Our target today is UPF0102 protein H6739_17120, a bacterial protein, and the binder is a nanobody, numbered sequentially along the chain.

Target sequence: MPSARRRAAYRAGLDAEERVAEHLEAAGWRIIARRWRGGRGELDLIARDGSRLRFVEVKLRQPGDPVGLECVSGHKLRRLRSAAEAFLMGYDGPLREACLMVALVEPGPDGVAIHLLDDPD

Starting nanobody: DVQLVESGGGSVQAGGSLRLSCAASGRTDSILFMAWFRQAPGKEREFVVAIRRSDGETSYADSVKGRFTISVDNAKDTVYLQMNSLKPEDTAVYYCAALVYRGRSNRMYLYWGLGTQVTVSS

Folding the sequences together gives this model.
Amino acid sequence: MPSARRRAAYRAGLDAEERVAEHLEAAGWRIIARRWRGGRGELDLIARDGSRLRFVEVKLRQPGDPVGLECVSGHKLRRLRSAAEAFLMGYDGPLREACLMVALVEPGPDGVAIHLLDDPD
Amino acid sequence: DVQLVESGGGSVQAGGSLRLSCAASGRTDSILFMAWFRQAPGKEREFVVAIRRSDGETSYADSVKGRFTISVDNAKDTVYLQMNSLKPEDTAVYYCAALVYRGRSNRMYLYWGLGTQVTVSS
Repeated sequence: MPSARRRAAYRAGLDAEERVAEHLEAAGWRIIARRWRGGRGELDLIARDGSRLRFVEVKLRQPGDPVGLECVSGHKLRRLRSAAEAFLMGYDGPLREACLMVALVEPGPDGVAIHLLDDPD
Repeated sequence: DVQLVESGGGSVQAGGSLRLSCAASGRTDSILFMAWFRQAPGKEREFVVAIRRSDGETSYADSVKGRFTISVDNAKDTVYLQMNSLKPEDTAVYYCAALVYRGRSNRMYLYWGLGTQVTVSS
């Protein structure tokens, strides 16, 4: 039934976002914003660790989906960058370095696996 | 990989004006926006204004709106801060900052100048 399937997909997305937030917090990040809108885009999570920021897109990975940042379309990536730039224009907290991050959430044998993808140094 | 040099600081009486300049050099084609921050003695560094290079959009701190104007000369990679109606509370070291993509990555770094002193006397 279409509405039950849409409800399940919506809840799975919310669950994935919460799992990623918990994963980031366990890794030492503090979540400072969720579903932040600006620059004609939306950022799922914004995480901070001291003077570092990460703008996080949560992506439910399906079999055959690309790995790395190419798993996000060029159009979507442009919107994410625009939103990150808008956030940074108004940000007055500590800042040395910021990066887009994709959190891939995929099913695994013991639940979900989360893979954090950002640029290496 | 980006160097920022501020100039134009000095002393002025309350109600006066100053114009700051910040010249960027190095990998300036990767600059996303340039900004001014300031730090008064005993206080934390605070945001003053930013300008985005791509479209000239600006963002001002409330405390300076209507008094300060940022502008850019993209040909010289230089931003200017026109400060009018200066108050003693504007006394601070003013720092230029640039947010820059590094290489081909989606990683951005904030670079700082060494600062220029502005002193406003009553």

Everything I say about structure or binding strength is computed from models, and none of it has been measured.

## Variant 1: R107→E

We begin in CDR3, the nanobody's longest loop, with the mutation R107→E. Carrying R107→E, the binder is predicted to attach to the target less firmly. In the starting design, R107 forms salt bridges with the target's E97, D118 and D121, rests against E97 and C99, and hydrogen-bonds with D119. The one awkward neighbor is the target's R54, which carries the same charge. With glutamate, the model no longer settles on a reliable position for this side chain. The likely reason is charge: a negative group now faces a largely acidic patch. The starting design remains the current lead.

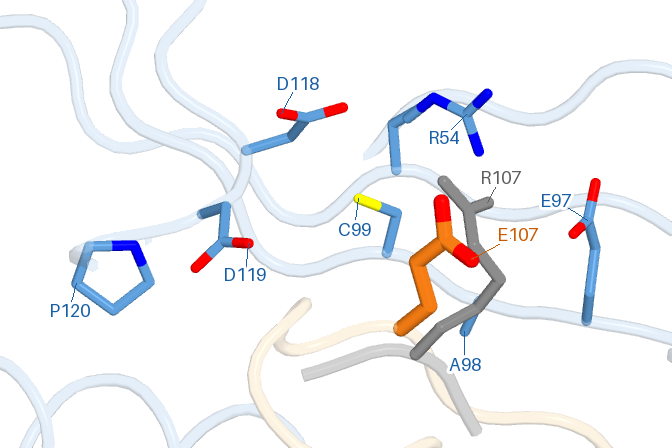
R107→E close-up, with the old side chain in gray, the new one in orange, and target residues including E97, D118 and D119 in blue. These views use one predicted model apiece and draw its polar contacts as dashes; the discussion ignores those that don't recur across predictions.

## Variant 2: M108→Q

One position along CDR3, the mutation is M108→Q. Here's the takeaway for M108→Q: predicted binding deteriorates. The binder's M108 nestles against the target's L88 and A98, and its backbone pairs with the backbone of A98. Glutamine is similar in length but polar, and the model can't place it with confidence, so neither contact can be counted on. I'd infer that a polar amide is poorly suited to a spot lined by leucine and alanine. The current lead is still the starting design.

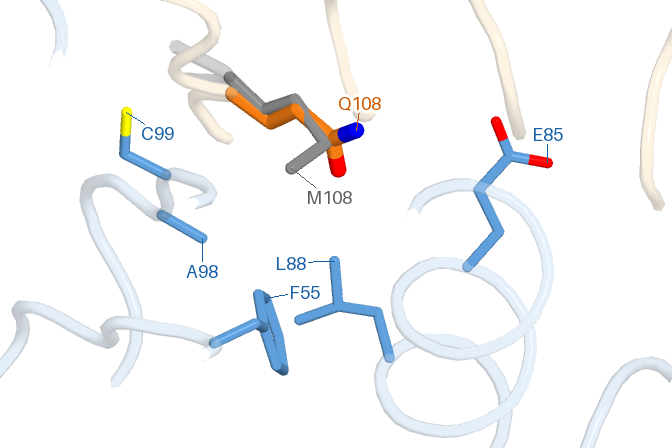
M108→Q close-up, with the variant laid onto the earlier design's pose and the target's F55, L88 and A98 among the residues drawn.

## Variant 3: M108→F

Same position, different chemistry: M108→F. In silico, M108→F should raise affinity for the target, and by a large margin. The new phenylalanine keeps the backbone pairing with the target's A98 and the contacts with L88 and A98, then adds F55, A84 and E85. There is a cost elsewhere, because the binder's N106 loses its hydrogen bond to the target's R81. The plausible explanation is that a large aromatic ring covers more of this mostly nonpolar surface than methionine does. This variant becomes the current lead, so F108 is carried forward.

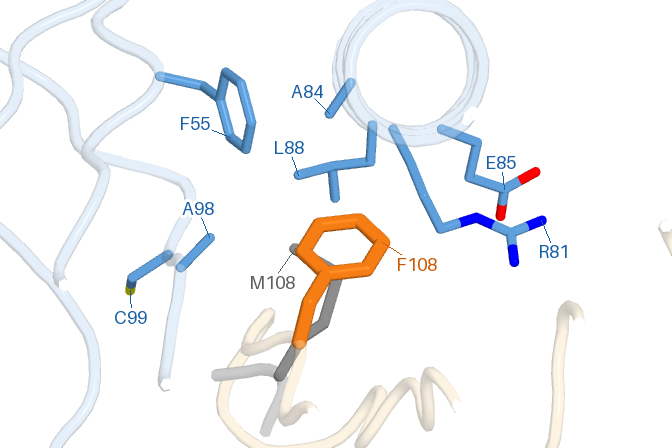
M108→F close-up, showing the target's F55, A84, E85, L88 and A98 among its neighbors.

## Variant 4: L110→A

Still in CDR3, near its end, we have L110→A. The L110→A binding outlook: likely positive, a plain gain in the predictions. L110 rests against the target's L95, and its backbone pairs with that of R96. Alanine keeps both and also touches R96. Elsewhere, the binder's W112 gains a hydrogen bond to the backbone of L95, while E57 and S59 now reach the target's M89 and A50 lets go of it. My inference is that a small side chain is enough here, since the backbone pairing doesn't depend on leucine's bulk. A110 joins the current lead.

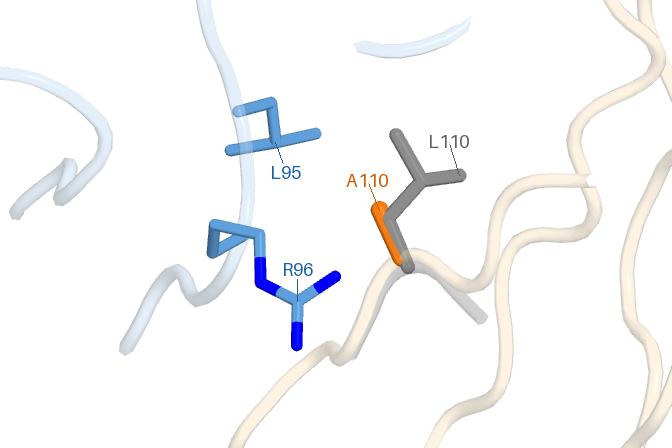
L110→A close-up, with the target's L95 and R96.

## Variant 5: L99→E

Now to the early part of CDR3, with L99→E. Carrying L99→E, the binder is predicted to attach to the target far less firmly. L99 sits against the target's L88. The glutamate that replaces it makes only glancing contact with L88 and L95. The disturbance spreads, too: the binder's E57 and S59 lose their contacts with M89, and A110 loses R96. Placing a negative charge beside two leucines is the probable problem. The current lead keeps L99.

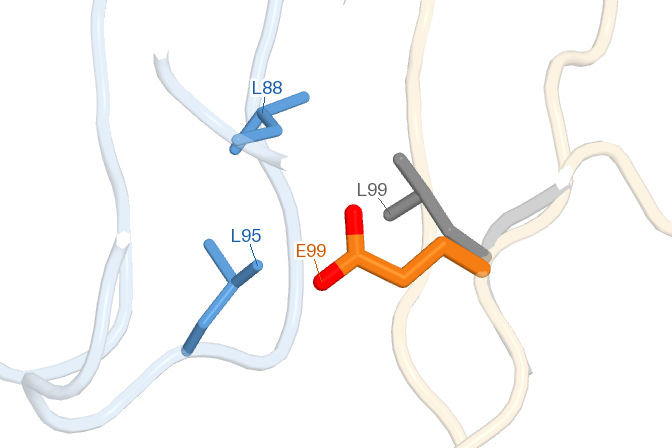
L99→E close-up, with the target's L88 and L95.

## Variant 6: Y109→D

Back to the far side of CDR3, for Y109→D. Here's the takeaway for Y109→D: predicted binding improves, by a plain margin. This one is a puzzle. Y109 rests against the target's E97, whereas the aspartate only grazes R96 and E97. The binder's N106 also gives up a hydrogen bond to D119, and R107 gives up its salt bridge with D118. On the other side of the ledger, F47 picks up the target's G90, and R107 is no longer crowded by the like-charged R54. These contacts don't clearly explain the gain, so I'd leave the reason open. D109 enters the current lead.

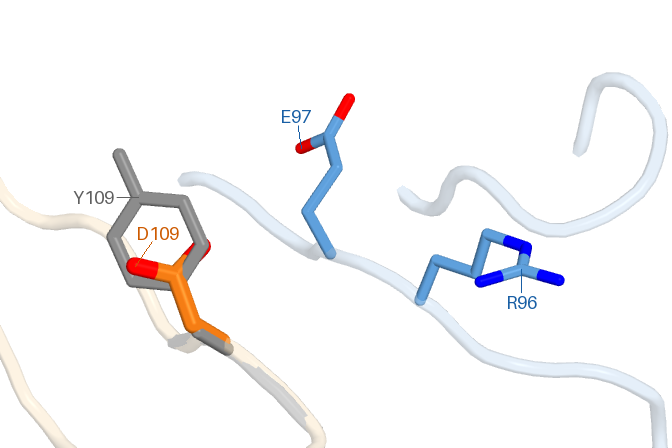
Y109→D close-up, with the target's R96 and E97.

## Variant 7: Y101→F

Next is another CDR3 aromatic, in Y101→F. In silico, Y101→F should not alter affinity for the target to any real extent. The binder's Y101 lies against the target's R81, and phenylalanine does the same. The two side chains differ only by a hydroxyl, which apparently contributes little here. The current lead stays as it is, with tyrosine.

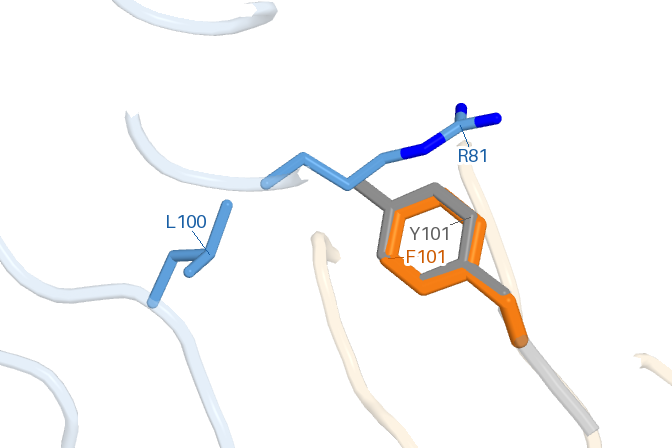
Y101→F close-up, with the target's R81 and L100.

## Variant 8: S30→D

We move to CDR1 for S30→D. The S30→D binding outlook: likely neutral. Neither the serine nor the aspartate has a steady contact with the target in the models. Adding a negative charge at a position that isn't touching the target would be expected to matter little, and that is what the prediction shows. The current lead is unchanged.

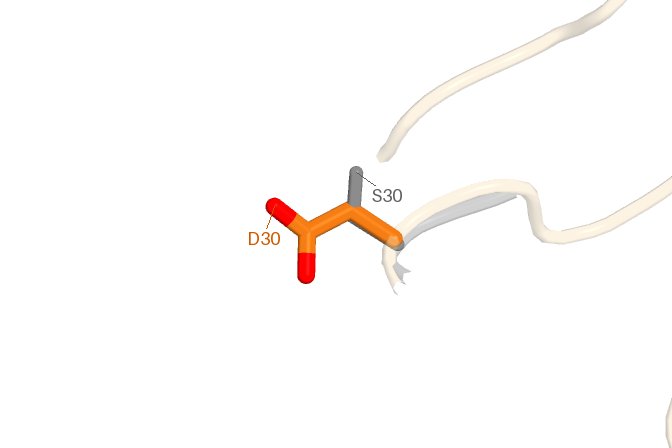
S30→D close-up, with no target residue close enough to be drawn.

## Variant 9: F33→Y

Staying in CDR1, we come to F33→Y. Carrying F33→Y, the binder is predicted to attach to the target less firmly. F33 rests against the target's L88 and M89. Tyrosine gains a hydrogen bond to the backbone of E85 and touches E85 and M89, but its contact with L88 is gone. So a new hydrogen bond doesn't guarantee a better prediction. Perhaps the added polar group fits this greasy spot less well than a plain ring. The current lead keeps F33.

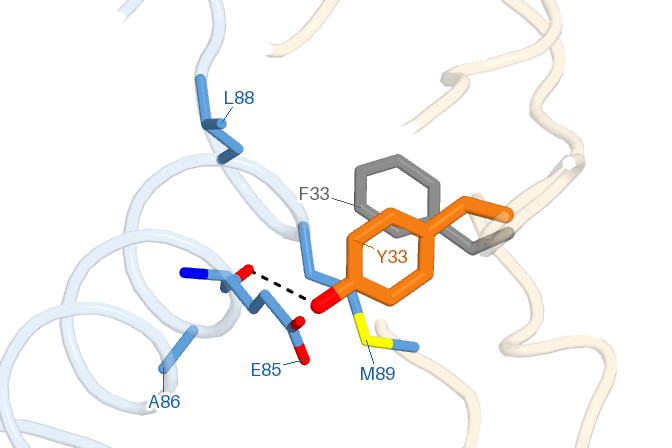
F33→Y close-up, with the target's E85, A86, L88 and M89.

## Variant 10: R53→L

In CDR2, the mutation is R53→L. Here's the takeaway for R53→L: predicted binding holds steady. The binder's R53 has no steady contact with the target, and neither does the leucine. Removing a positive charge and adding a greasy side chain is a big chemical change, yet away from the contact surface it makes little predicted difference. The current lead retains R53.

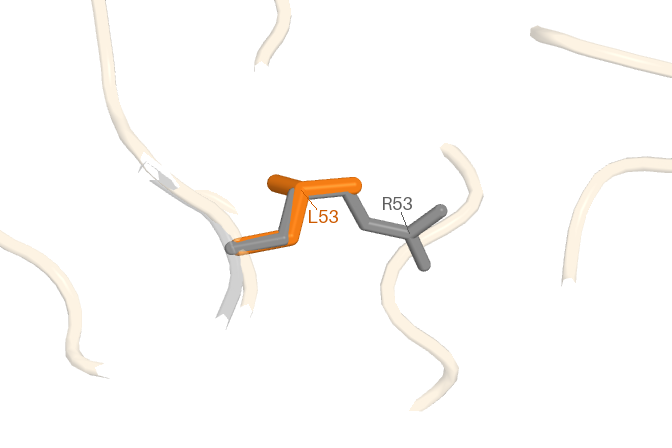
R53→L close-up, with no target residue close enough to be drawn.

## Variant 11: S105→A

Back in CDR3, we try S105→A. In silico, S105→A should not alter affinity for the target appreciably. The serine barely reaches the target's D118, and the alanine makes equally faint contact with D119 and P120. Losing the hydroxyl seems to cost nothing noticeable, presumably because it wasn't making a firm interaction. The current lead stands, with S105.

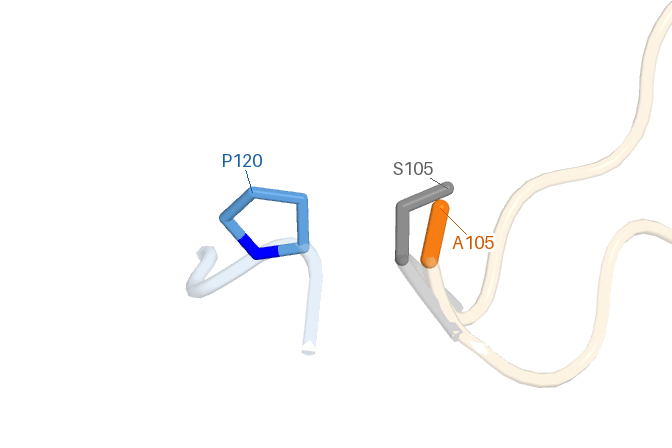
S105→A close-up, with the target's P120.

## Variant 12: F108→D

Now we return to the phenylalanine gained earlier, with F108→D. The F108→D binding outlook: likely negative, and strongly so. In the current lead, F108 touches the target's F55, A84, E85, L88, A98 and L100, and its backbone pairs with A98. For aspartate, the model finds no dependable placement. The likely reason is that a small, charged group can't replace an aromatic ring among nonpolar neighbors, with the acidic E85 close by as well. F108 stays in the current lead.

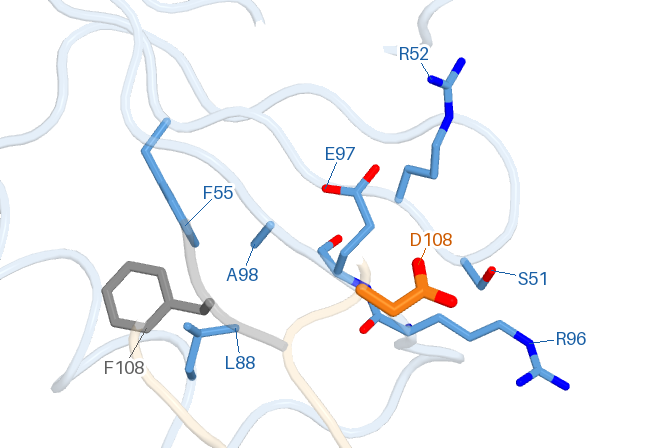
F108→D close-up, with the variant laid onto the earlier design's pose and the target's F55, L88 and A98 among the residues drawn.

## Variant 13: L32→S/L99→V

This variant carries two mutations, L32→S in CDR1 and L99→V in CDR3. Carrying L32→S/L99→V, the binder is predicted to attach to the target more firmly, a plain improvement. L32 rests against the target's E85, and S32 hydrogen-bonds to that same residue. L99 touches L88, while V99 only brushes L95. Around them, the binder's R52 gains a salt bridge with E85, S59 a hydrogen bond to the backbone of M89, and F47 a contact with M89. E57 loses M89, and F108 loses F55. A polar serine plausibly suits the charged E85, but the two changes arrive together, so neither can claim the gain. Both enter the current lead.

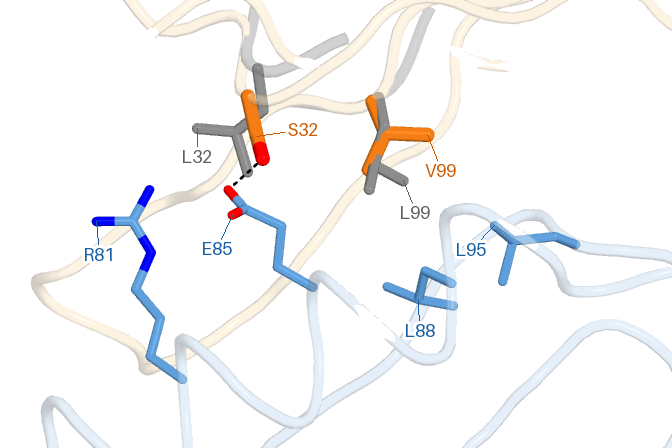
L32→S/L99→V close-up, with the target's R81, E85, L88 and L95.

## Variant 14: Y101→F

Y101→F comes round again, this time on the updated lead. Here's the takeaway for Y101→F: predicted binding holds steady. As before, tyrosine and phenylalanine both lie against the target's R81. The hydroxyl still looks dispensable, even with the altered residues at 32 and 99. The current lead keeps Y101.

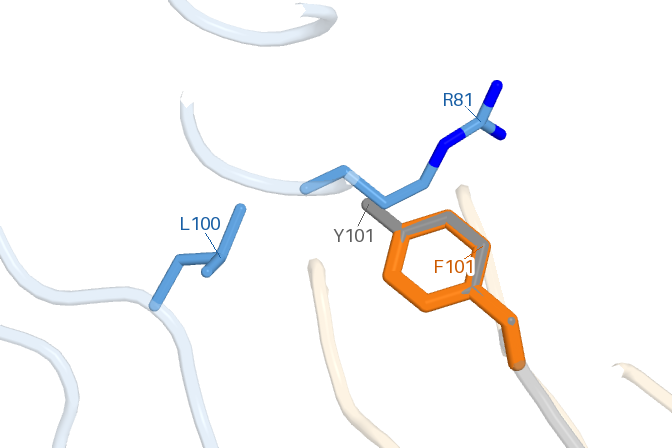
Y101→F close-up on the updated lead, with the target's R81 and L100.

## Variant 15: A50→L

In CDR2, we look at A50→L. In silico, A50→L should lower affinity for the target. Both alanine and leucine touch the target's M89, so the direct contact survives. The losses are next door: the binder's F47 drops its contacts with M89 and G90 and its backbone hydrogen bond to D92. E57 regains M89 and F108 regains F55, but that doesn't rescue the prediction. Leucine's extra bulk probably disturbs its surroundings. The current lead keeps A50.

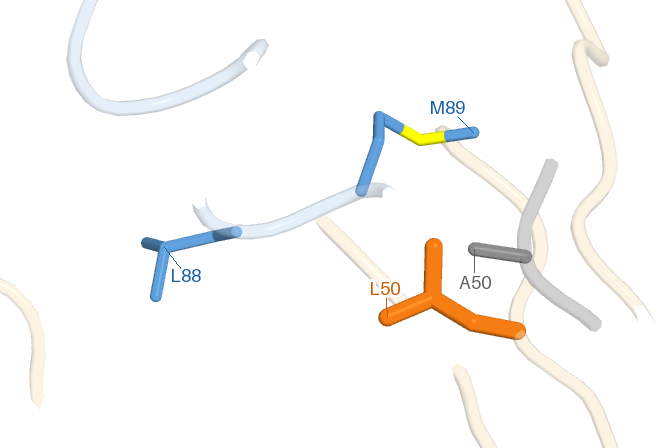
A50→L close-up, with the target's L88 and M89.

## Variant 16: Y101→W

Position 101 once more, now with the largest aromatic: Y101→W. The Y101→W binding outlook: likely neutral. Tryptophan keeps the contact with the target's R81 and adds L100. That extra contact brings no clear predicted benefit, so greater size doesn't seem to help here. The current lead still has Y101.

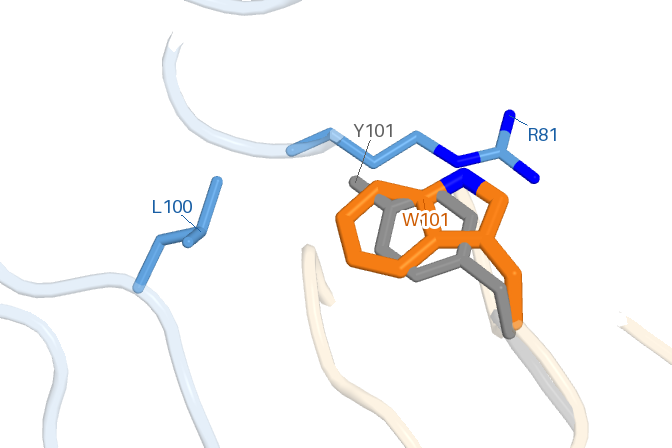
Y101→W close-up, with the target's R81 and L100.

## Variant 17: F108→I

Finally, F108→I. Carrying F108→I, the binder is predicted to attach to the target far less firmly. Isoleucine keeps the backbone pairing with the target's A98, keeps L88, and touches F55 and A98. What it loses is contact with A84 and E85. Being greasy is evidently not enough, and the smaller, non-aromatic side chain may simply cover too little. The current lead is unchanged.

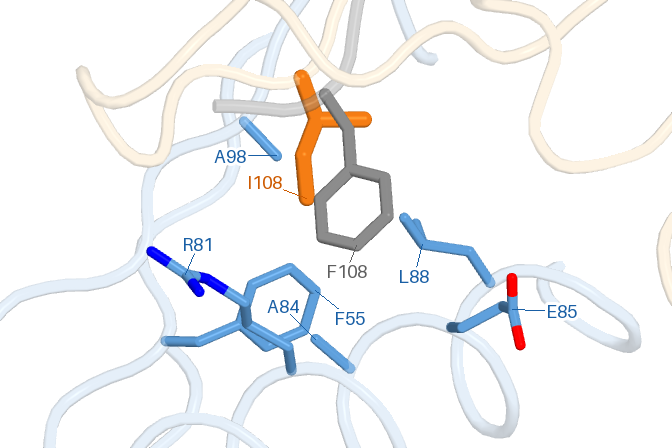
F108→I close-up, with the target's F55, A84, E85, L88 and A98 among the residues drawn.

## What this target wants

The overall best is therefore the lead from the double mutation, carrying L32→S, L99→V, M108→F, Y109→D and L110→A. It is predicted to bind far more strongly than the starting design.

Final nanobody: DVQLVESGGGSVQAGGSLRLSCAASGRTDSISFMAWFRQAPGKEREFVVAIRRSDGETSYADSVKGRFTISVDNAKDTVYLQMNSLKPEDTAVYYCAAVVYRGRSNRFDAYWGLGTQVTVSS

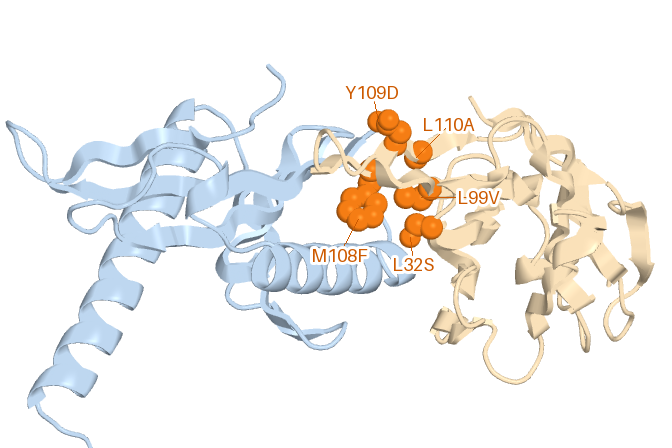
The whole final complex, with the target in pale blue, the binder in pale orange, and side chains that differ from the start as orange spheres.

The predictions favor a large aromatic at 108, set against the target's A84, E85 and L88. Phenylalanine outranks methionine and isoleucine there, and glutamine and aspartate also fare poorly. Position 107 favors arginine, which in the final model pairs with the target's E97; reversing its charge is disfavored. Position 33 favors phenylalanine over tyrosine, next to L88 and M89.

Small side chains suit 50 and 110. At 101, any of the three aromatics tried will do against R81. Position 99 should avoid glutamate; valine is acceptable alongside serine at 32, though their separate effects are unknown. Aspartate at 109 is favored for reasons the contacts leave unclear, while 30, 53 and 105 tolerated the changes tried.

In short, the predictions favor an aromatic ring for the greasy patch and a positive charge for the acidic one. They advise against negative charge at 99, 107 and 108, and against extra bulk at 50.